# A Minibinder Against a Ner DNA-Binding Domain

Let us begin with a leucine. It sat on a loop of our target, a Ner winged helix-turn-helix DNA-binding domain-containing protein from Neisseriaceae, and side chains from the third and fourth helices of a 93-residue minibinder gathered around it.

Here was the target: MNSEKIYQELNKRGYNASIIAEAINVLPQSVAVVIRTGKGSKRIATAISAAMDKKLEDVFPFYREKANKKAHTQQRATSLKEKISRLEAA

And here was the starting binder: GPMTAREVLEELKARMIEAGAGPMRPFIDELLRQHPRPTYEEAQVLIHEIHEEAARVYEGDDALLDRLEAIFDEAQVKLLEAHAEYRRLRAAQ

In silico complex, binder last:
């Protein structure tokens, strides 16, 4: 989701960078940087997503890509464990 | 008195090195050389830059990145607290 759309969704719900910053004890610019770049602090990104009533991965592609890579690694590891088990059972 | 923005960044550097991110020292030292007396606003940009570089350098080392994430979270809070205390003291003068 791009930063312009994030600000629109936040404003529609009565939120802004300053309100989010107050809620989690960071400088407002720290929130603005995460909105602008789409990455950085996970804690801040999570707070922005919560203010939008959305999941972290639905708002920020960076965190979706990170979750997908982790799931892929886990799937490949499970597949390999099964192959190892079959060889050891022989 | 309140921590300066520089002192917050120096503490961040020290904690990152202690956590196992010693290779980041030259990157952080260069940022501090370019910004010897940062404002609190400049320091939050520098924390973000250090965070992003660490995420790039240590990609795949989830244990280290988890430890660093907590350290970055604390640095953001400390920066806010230092800035708030600075503003309180300035207003009292």
């Amino acid at each position: 989701m791009n930063s312009e759309k994030i600000y629109q969704e936040l404003n529609k719900r009565g939120y802004n960078a300053s309100i989010i910053a107050e809620a989690i004890n960071v400088l407002p610019q720290s929130v603005a940087v995460v909105i602008r770049t789409g990455k950085g602090s996970k804690r801040i990104a999570t707070a922005i997503s919560a203010a939008m009533d959305k999941k972290l991965e639905d708002v920020f592609p960076f965190y979706r890509e990170k979750a997908n890579k982790k799931a892929h690694t886990q799937q490949r590891a499970t597949s390999l464990k099964e192959k190892i088990s079959r060889l050891e059972a022989a | 008195g309140p921590m300066t923005a520089r002192e917050v960044l120096e503490e961040l550097k020290a904690r990152m090195i202690e956590a196992g991110a010693g290779p980041m020292r030259p990157f952080i030292d260069e940022l501090l050389r370019q910004h010897p007396r940062p404002t609190y606003e400049e320091a939050q940009v520098l924390i973000h830059e250090i965070h992003e570089e660490a995420a790039r350098v240590y990609e795949g080392d989830d244990a280290l990145l988890d430890r660093l994430e907590a350290i970055f979270d604390e640095a953001q809070v400390k920066l806010l607290e230092a800035h708030a205390e600075y503003r309180r003291l300035r207003a009292a003068q």

Every structure and binding outcome that follows was computed, and none was measured. Each variant was made from, and compared with, the best design so far, which I will call the template.

## Around the target's lysine and glycine loop

We start with E52Y, on helix 3. The binder's Glu52 rested against target Lys39 and hydrogen-bonded to the backbone of Gly40. The predicted verdict was strongly destabilizing for binding. No reliable complex emerged, so I can only infer that a bulky, neutral ring suited this lysine less well than a flexible acid did.

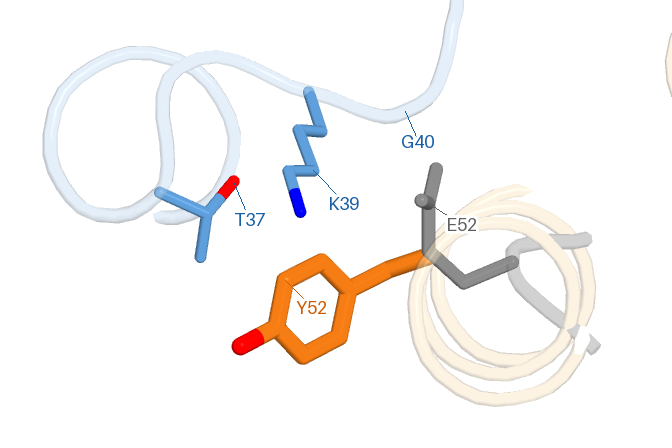
E52Y beside target Thr37, Lys39 and Gly40, with the old side chain gray, the new one orange and the target's residues blue. Each close-up shows one of several predicted models, with close polar atoms joined by dashes; a bond that most other predictions lack is treated as absent in the text.

Next came H48I with Q76H. The binder's His48 lay on target Val33 and Thr37, while its Gln76 hydrogen-bonded to target Ser30. Modeling suggested that, upon these mutations, the binder lost affinity. Its placement became uncertain. Both mutations altered hydrogen-bonding groups, and neither could be blamed alone.

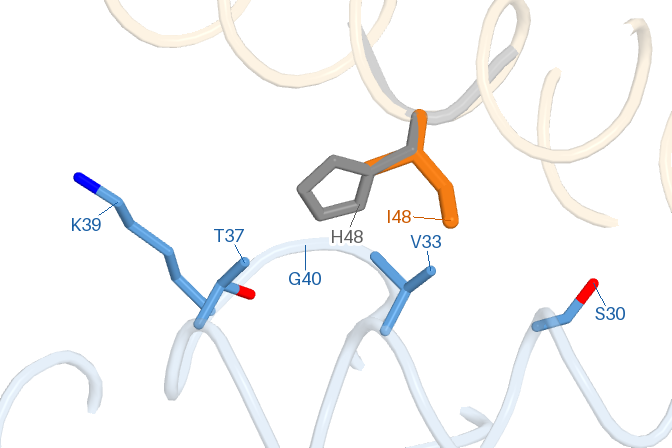
H48I, laid onto the template's pose, near target Ser30, Val33, Thr37, Lys39 and Gly40.

Another pair was E41M and E69K. The binder's Glu41 touched target Gln29, and its Glu69 hydrogen-bonded to the backbone of target Lys42. With both mutations present, the binder's hold was predicted to loosen greatly. There was no trustworthy structure to inspect. A positive charge near target Lys42 and Arg43 was a plausible culprit, though it was not tested separately.

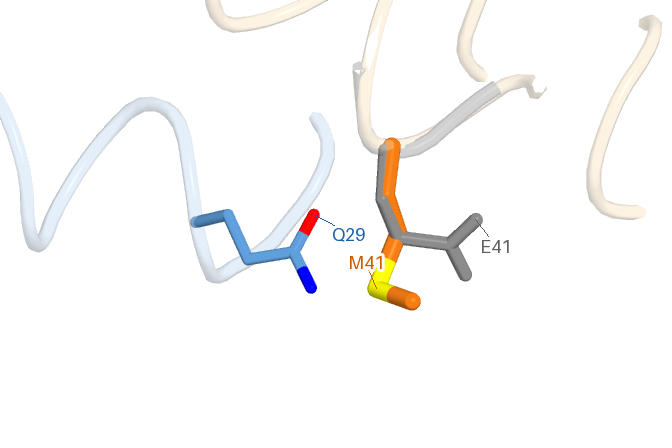
E41M, laid onto the template's pose, beside target Gln29.

E52D shortened the binder glutamate that reached target Lys39 and Gly40 by one carbon. Its computed effect on binding was severely detrimental, and the binder could not be placed with confidence. Since aspartate kept the negative charge, reach probably mattered here too.

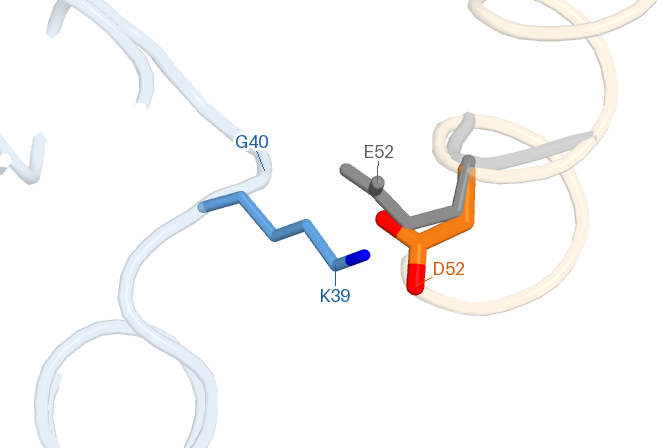
E52D, superimposed on the template's pose, by target Lys39 and Gly40.

E69Q turned the helix 4 acid that bonded to the backbone of target Lys42 into an amide. The modeled verdict was destabilizing for binding, with the new contacts unresolved. A charged carboxylate generally accepts a hydrogen bond more strongly than an amide does, which may have explained the loss.

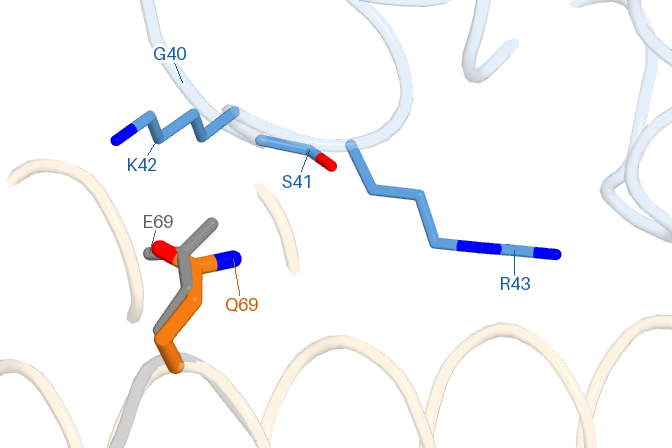
E69Q, superimposed on the template's pose, near target Gly40, Ser41, Lys42 and Arg43.

## The leucine and the helix beside it

Now to our leucine, the target's Leu27. L79K replaced the binder's Leu79, which leaned against it from helix 4. Modeling suggested that the binder lost much of its affinity. No dependable arrangement was found, but a charged amine was presumably a poor neighbor for a purely hydrocarbon side chain.

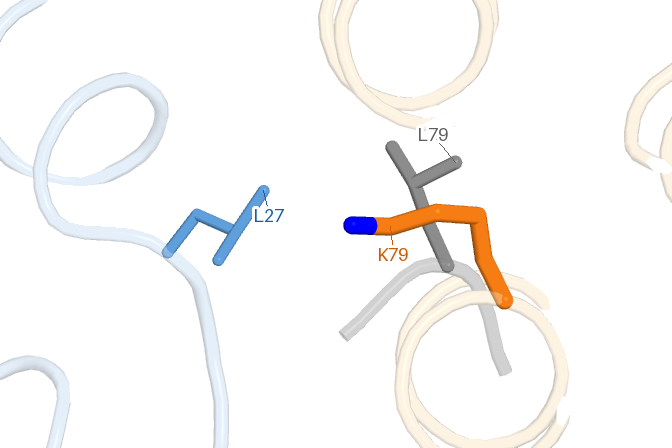
L79K next to target Leu27.

One turn back along the helix, Q76L replaced the binder glutamine that hydrogen-bonded to target Ser30. With leucine there, the hold was expected to loosen sharply. The geometry was uncertain, but a leucine side chain cannot form hydrogen bonds, so it may have left the serine's hydroxyl without a needed partner.

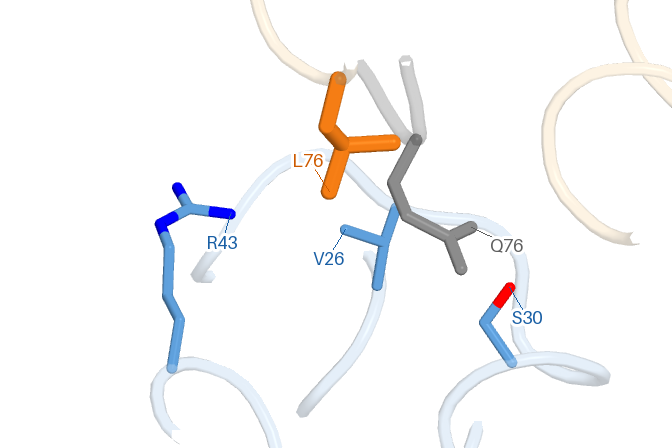
Q76L among target Val26, Ser30 and Arg43.

H48Q took away the binder ring that lay on target Val33 and Thr37. The predicted effect on binding was highly detrimental, and no convincing complex remained. Glutamine can mimic some of histidine's hydrogen bonding, so polarity alone was apparently insufficient.

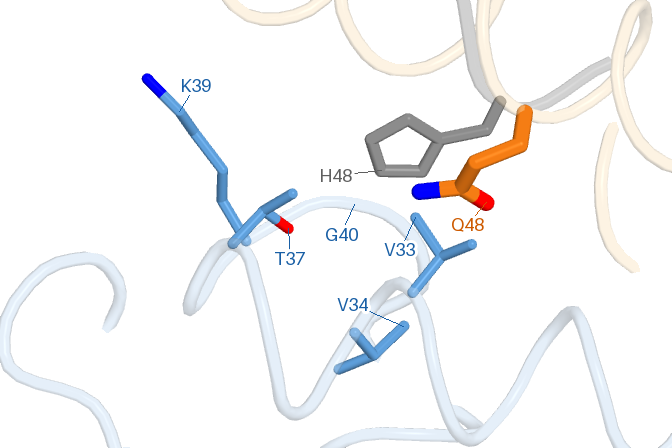
H48Q facing target Val33, Val34, Thr37, Lys39 and Gly40.

What about a different ring? H48F put phenylalanine in place of that same histidine, over target Val33 and Thr37. The computed verdict was strongly destabilizing, again without a reliable structure. Taken together, the variants suggested that this spot needed histidine's combination of a compact ring and polar nitrogens.

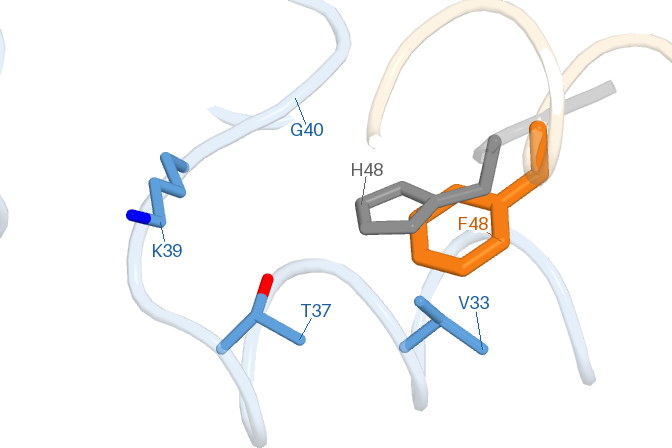
H48F facing target Val33, Thr37, Lys39 and Gly40.

E41H changed the helix 3 glutamate that touched target Gln29. Modeling suggested that the binder retained about the same affinity. The new histidine also lay against Gln29, so this contact probably did not depend on a negative charge. The starting design remained the template.

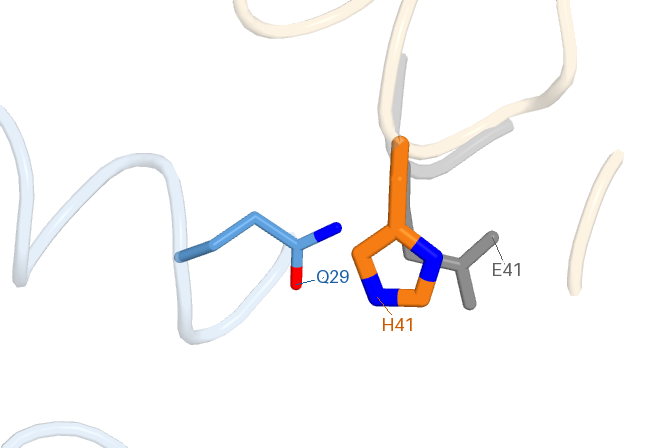
E41H alongside target Gln29.

## The target's lysine-rich helix

The next variant combined A55D on helix 3 with D62F on helix 4. Neither original residue had any lasting contact with the target. Provided both mutations were present, the hold was predicted to tighten greatly, and this variant became the template.

The binder's Asp55 formed a salt bridge with target Lys66 and touched the target's Phe62. The binder's own Phe62 settled against target Lys69, Lys70 and Thr73. Elsewhere, binder Glu59 packed against Lys69, and the hydrogen bond to target Gly40 passed from binder Glu52 to His51. Remember that a lysine offers both a charged tip and a greasy stem. The acid probably exploited the first feature and the ring the second, though their contributions could not be separated.

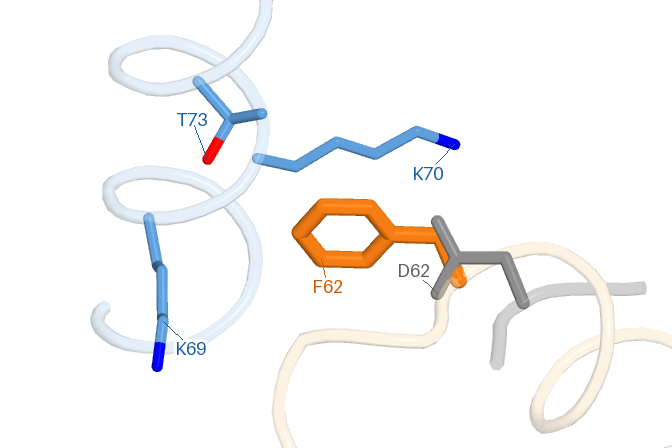
D62F with target Lys69, Lys70 and Thr73.

## Along the two target loops

E52L arrived together with D73P. The binder's Glu52 still touched target Lys39, and its Asp73 lay against target Arg43. The modeled effect on binding was severely detrimental, leaving no credible placement. Proline may have distorted helix 4, and losing two acids beside basic residues may also have hurt.

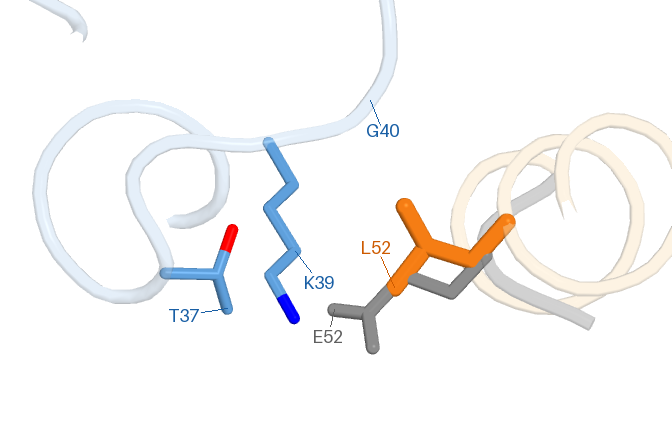
E52L near target Thr37, Lys39 and Gly40.

L80A trimmed a binder leucine that spanned target Asn25, Val26 and Leu27. The predicted verdict was stabilizing for binding, and the mutation joined the template. Alanine still reached Val26 and Leu27, while new hydrogen bonds linked binder Glu81 to target Asn25 and binder Asp73 to target Ser41. Perhaps the smaller side chain let helix 4 seat more comfortably.

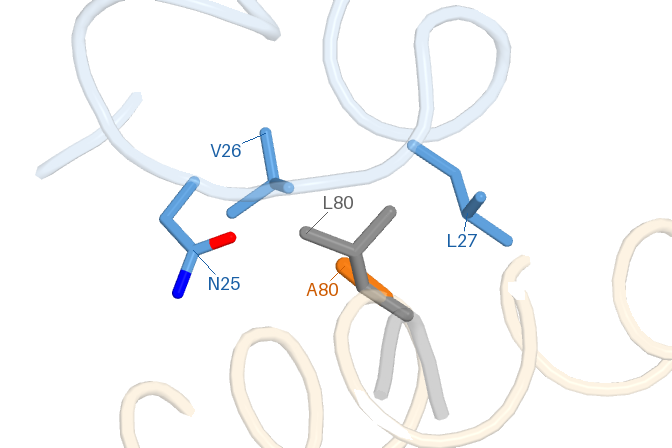
L80A against target Asn25, Val26 and Leu27.

E52Y then appeared on this newer template, where the binder's glutamate rested on target Lys39. Modeling suggested that the binder lost affinity. Tyrosine both touched and hydrogen-bonded to Lys39, but binder His51 and Asp73 lost their hydrogen bonds to target Gly40 and Ser41, and binder Asp55 parted from target Phe62. Accommodating the ring apparently cost more than its new bond repaid.

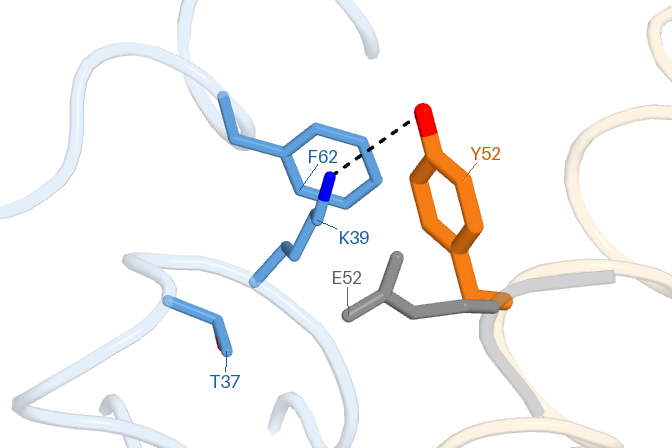
E52Y with target Thr37, Lys39 and Phe62.

D73Q replaced the binder aspartate that now bonded to target Ser41 and lay against Arg43. With glutamine present, the hold was expected to loosen. The Arg43 contact survived, and binder Glu69 gained packing against target Lys42, but the Ser41 bond vanished, as did the bond from binder Gln76 to target Ser30. A short acid probably fitted between serine and arginine better than a longer, neutral amide.

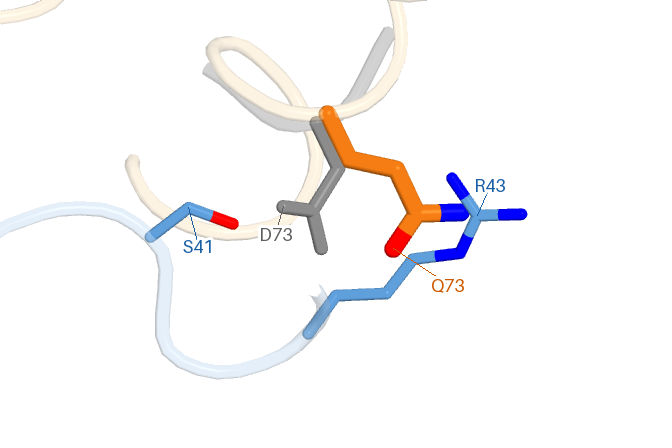
D73Q beside target Ser41 and Arg43.

## The two ends of the interface

Q44A cut back a helix 3 glutamine that touched target Leu27, Gln29 and Ser30, hydrogen-bonding to both the backbone and the side chain of that serine. The predicted effect on binding was favorable, and this variant became the template.

Alanine gave up those bonds and the Leu27 contact but stayed against Gln29 and Ser30. Binder Val45 now reached target Gln29, and binder Gln76 reached target Val26, although binder His51 lost its bond to target Gly40 and binder Asp55 left target Phe62. My reading is that snugger packing outweighed the lost hydrogen bonds.

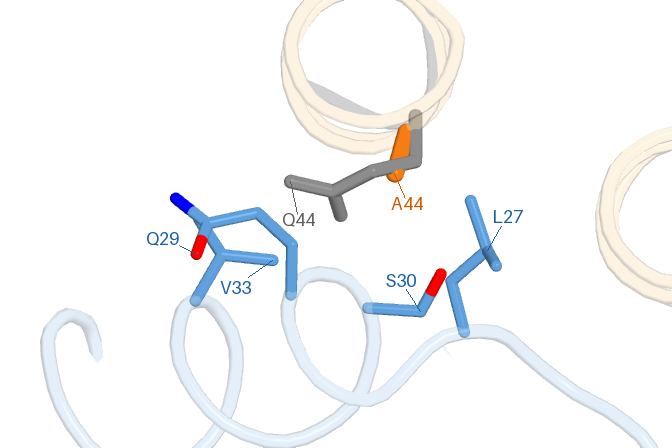
Q44A opposite target Leu27, Gln29, Ser30 and Val33.

E41S and A44S came as a pair. Both original binder residues touched target Gln29, and the alanine also touched Ser30. The computed verdict was neutral for binding, so the template stayed. Ser44 kept the Ser30 contact, Ser41 only grazed target Leu27 and Gln29, and binder Asp55 regained target Phe62. Small polar residues seemed acceptable here, at least together.

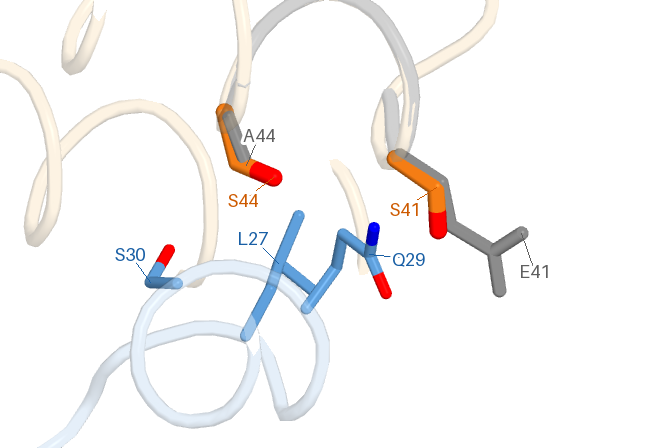
A44S and E41S near target Leu27, Gln29 and Ser30.

At the other end, F62W enlarged the binder ring that lay on target Lys70 and Thr73. Modeling suggested that affinity was roughly retained, and the mutation was not carried forward. Tryptophan spread across target Lys66, Lys69, Lys70 and Thr73 and hydrogen-bonded to the threonine. Binder Glu59 gained packing against Lys69, and binder Asp66 formed a salt bridge with Lys70. These richer contacts did not explain the unchanged result.

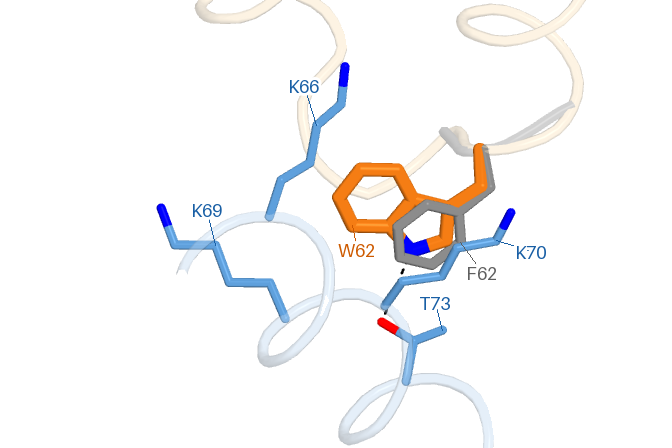
F62W with target Lys66, Lys69, Lys70 and Thr73.

## The interface as a whole

The best design carried Q44A, A55D, D62F and L80A, and it was predicted to bind far better than the start.

Its sequence was: GPMTAREVLEELKARMIEAGAGPMRPFIDELLRQHPRPTYEEAAVLIHEIHEEADRVYEGDFALLDRLEAIFDEAQVKLAEAHAEYRRLRAAQ

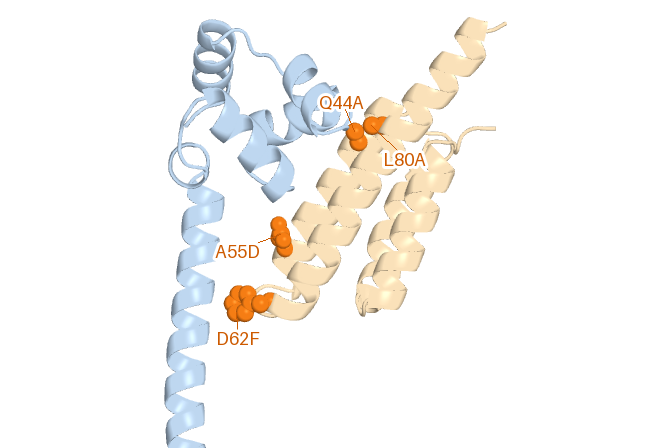
The final complex, with the target pale blue, the binder pale orange and the side chains that differ from the start as orange spheres.

So what did this target want from a binder? Around its Leu27, the predictions favored a hydrophobic Leu79, with small residues at binder positions 44 and 80. Through the middle, they favored precisely sized polar groups on the binder: His48 against target Val33 and Thr37, Gln76 at target Ser30, and the acids Glu52, Glu69 and Asp73 along the target's basic stretch from Lys39 to Arg43. At the lysine-rich helix, they favored an acid at binder position 55 together with an aromatic ring at 62, either phenylalanine or tryptophan. Binder position 41 was forgiving.

The predictions argued against lysine at binder position 79, leucine at 76, the tested replacements for His48 and Glu52, and neutral amides at 69 or 73. Above all, they favored keeping that polar center intact, leaving room near the leucine, and reaching out to the lysine-rich helix.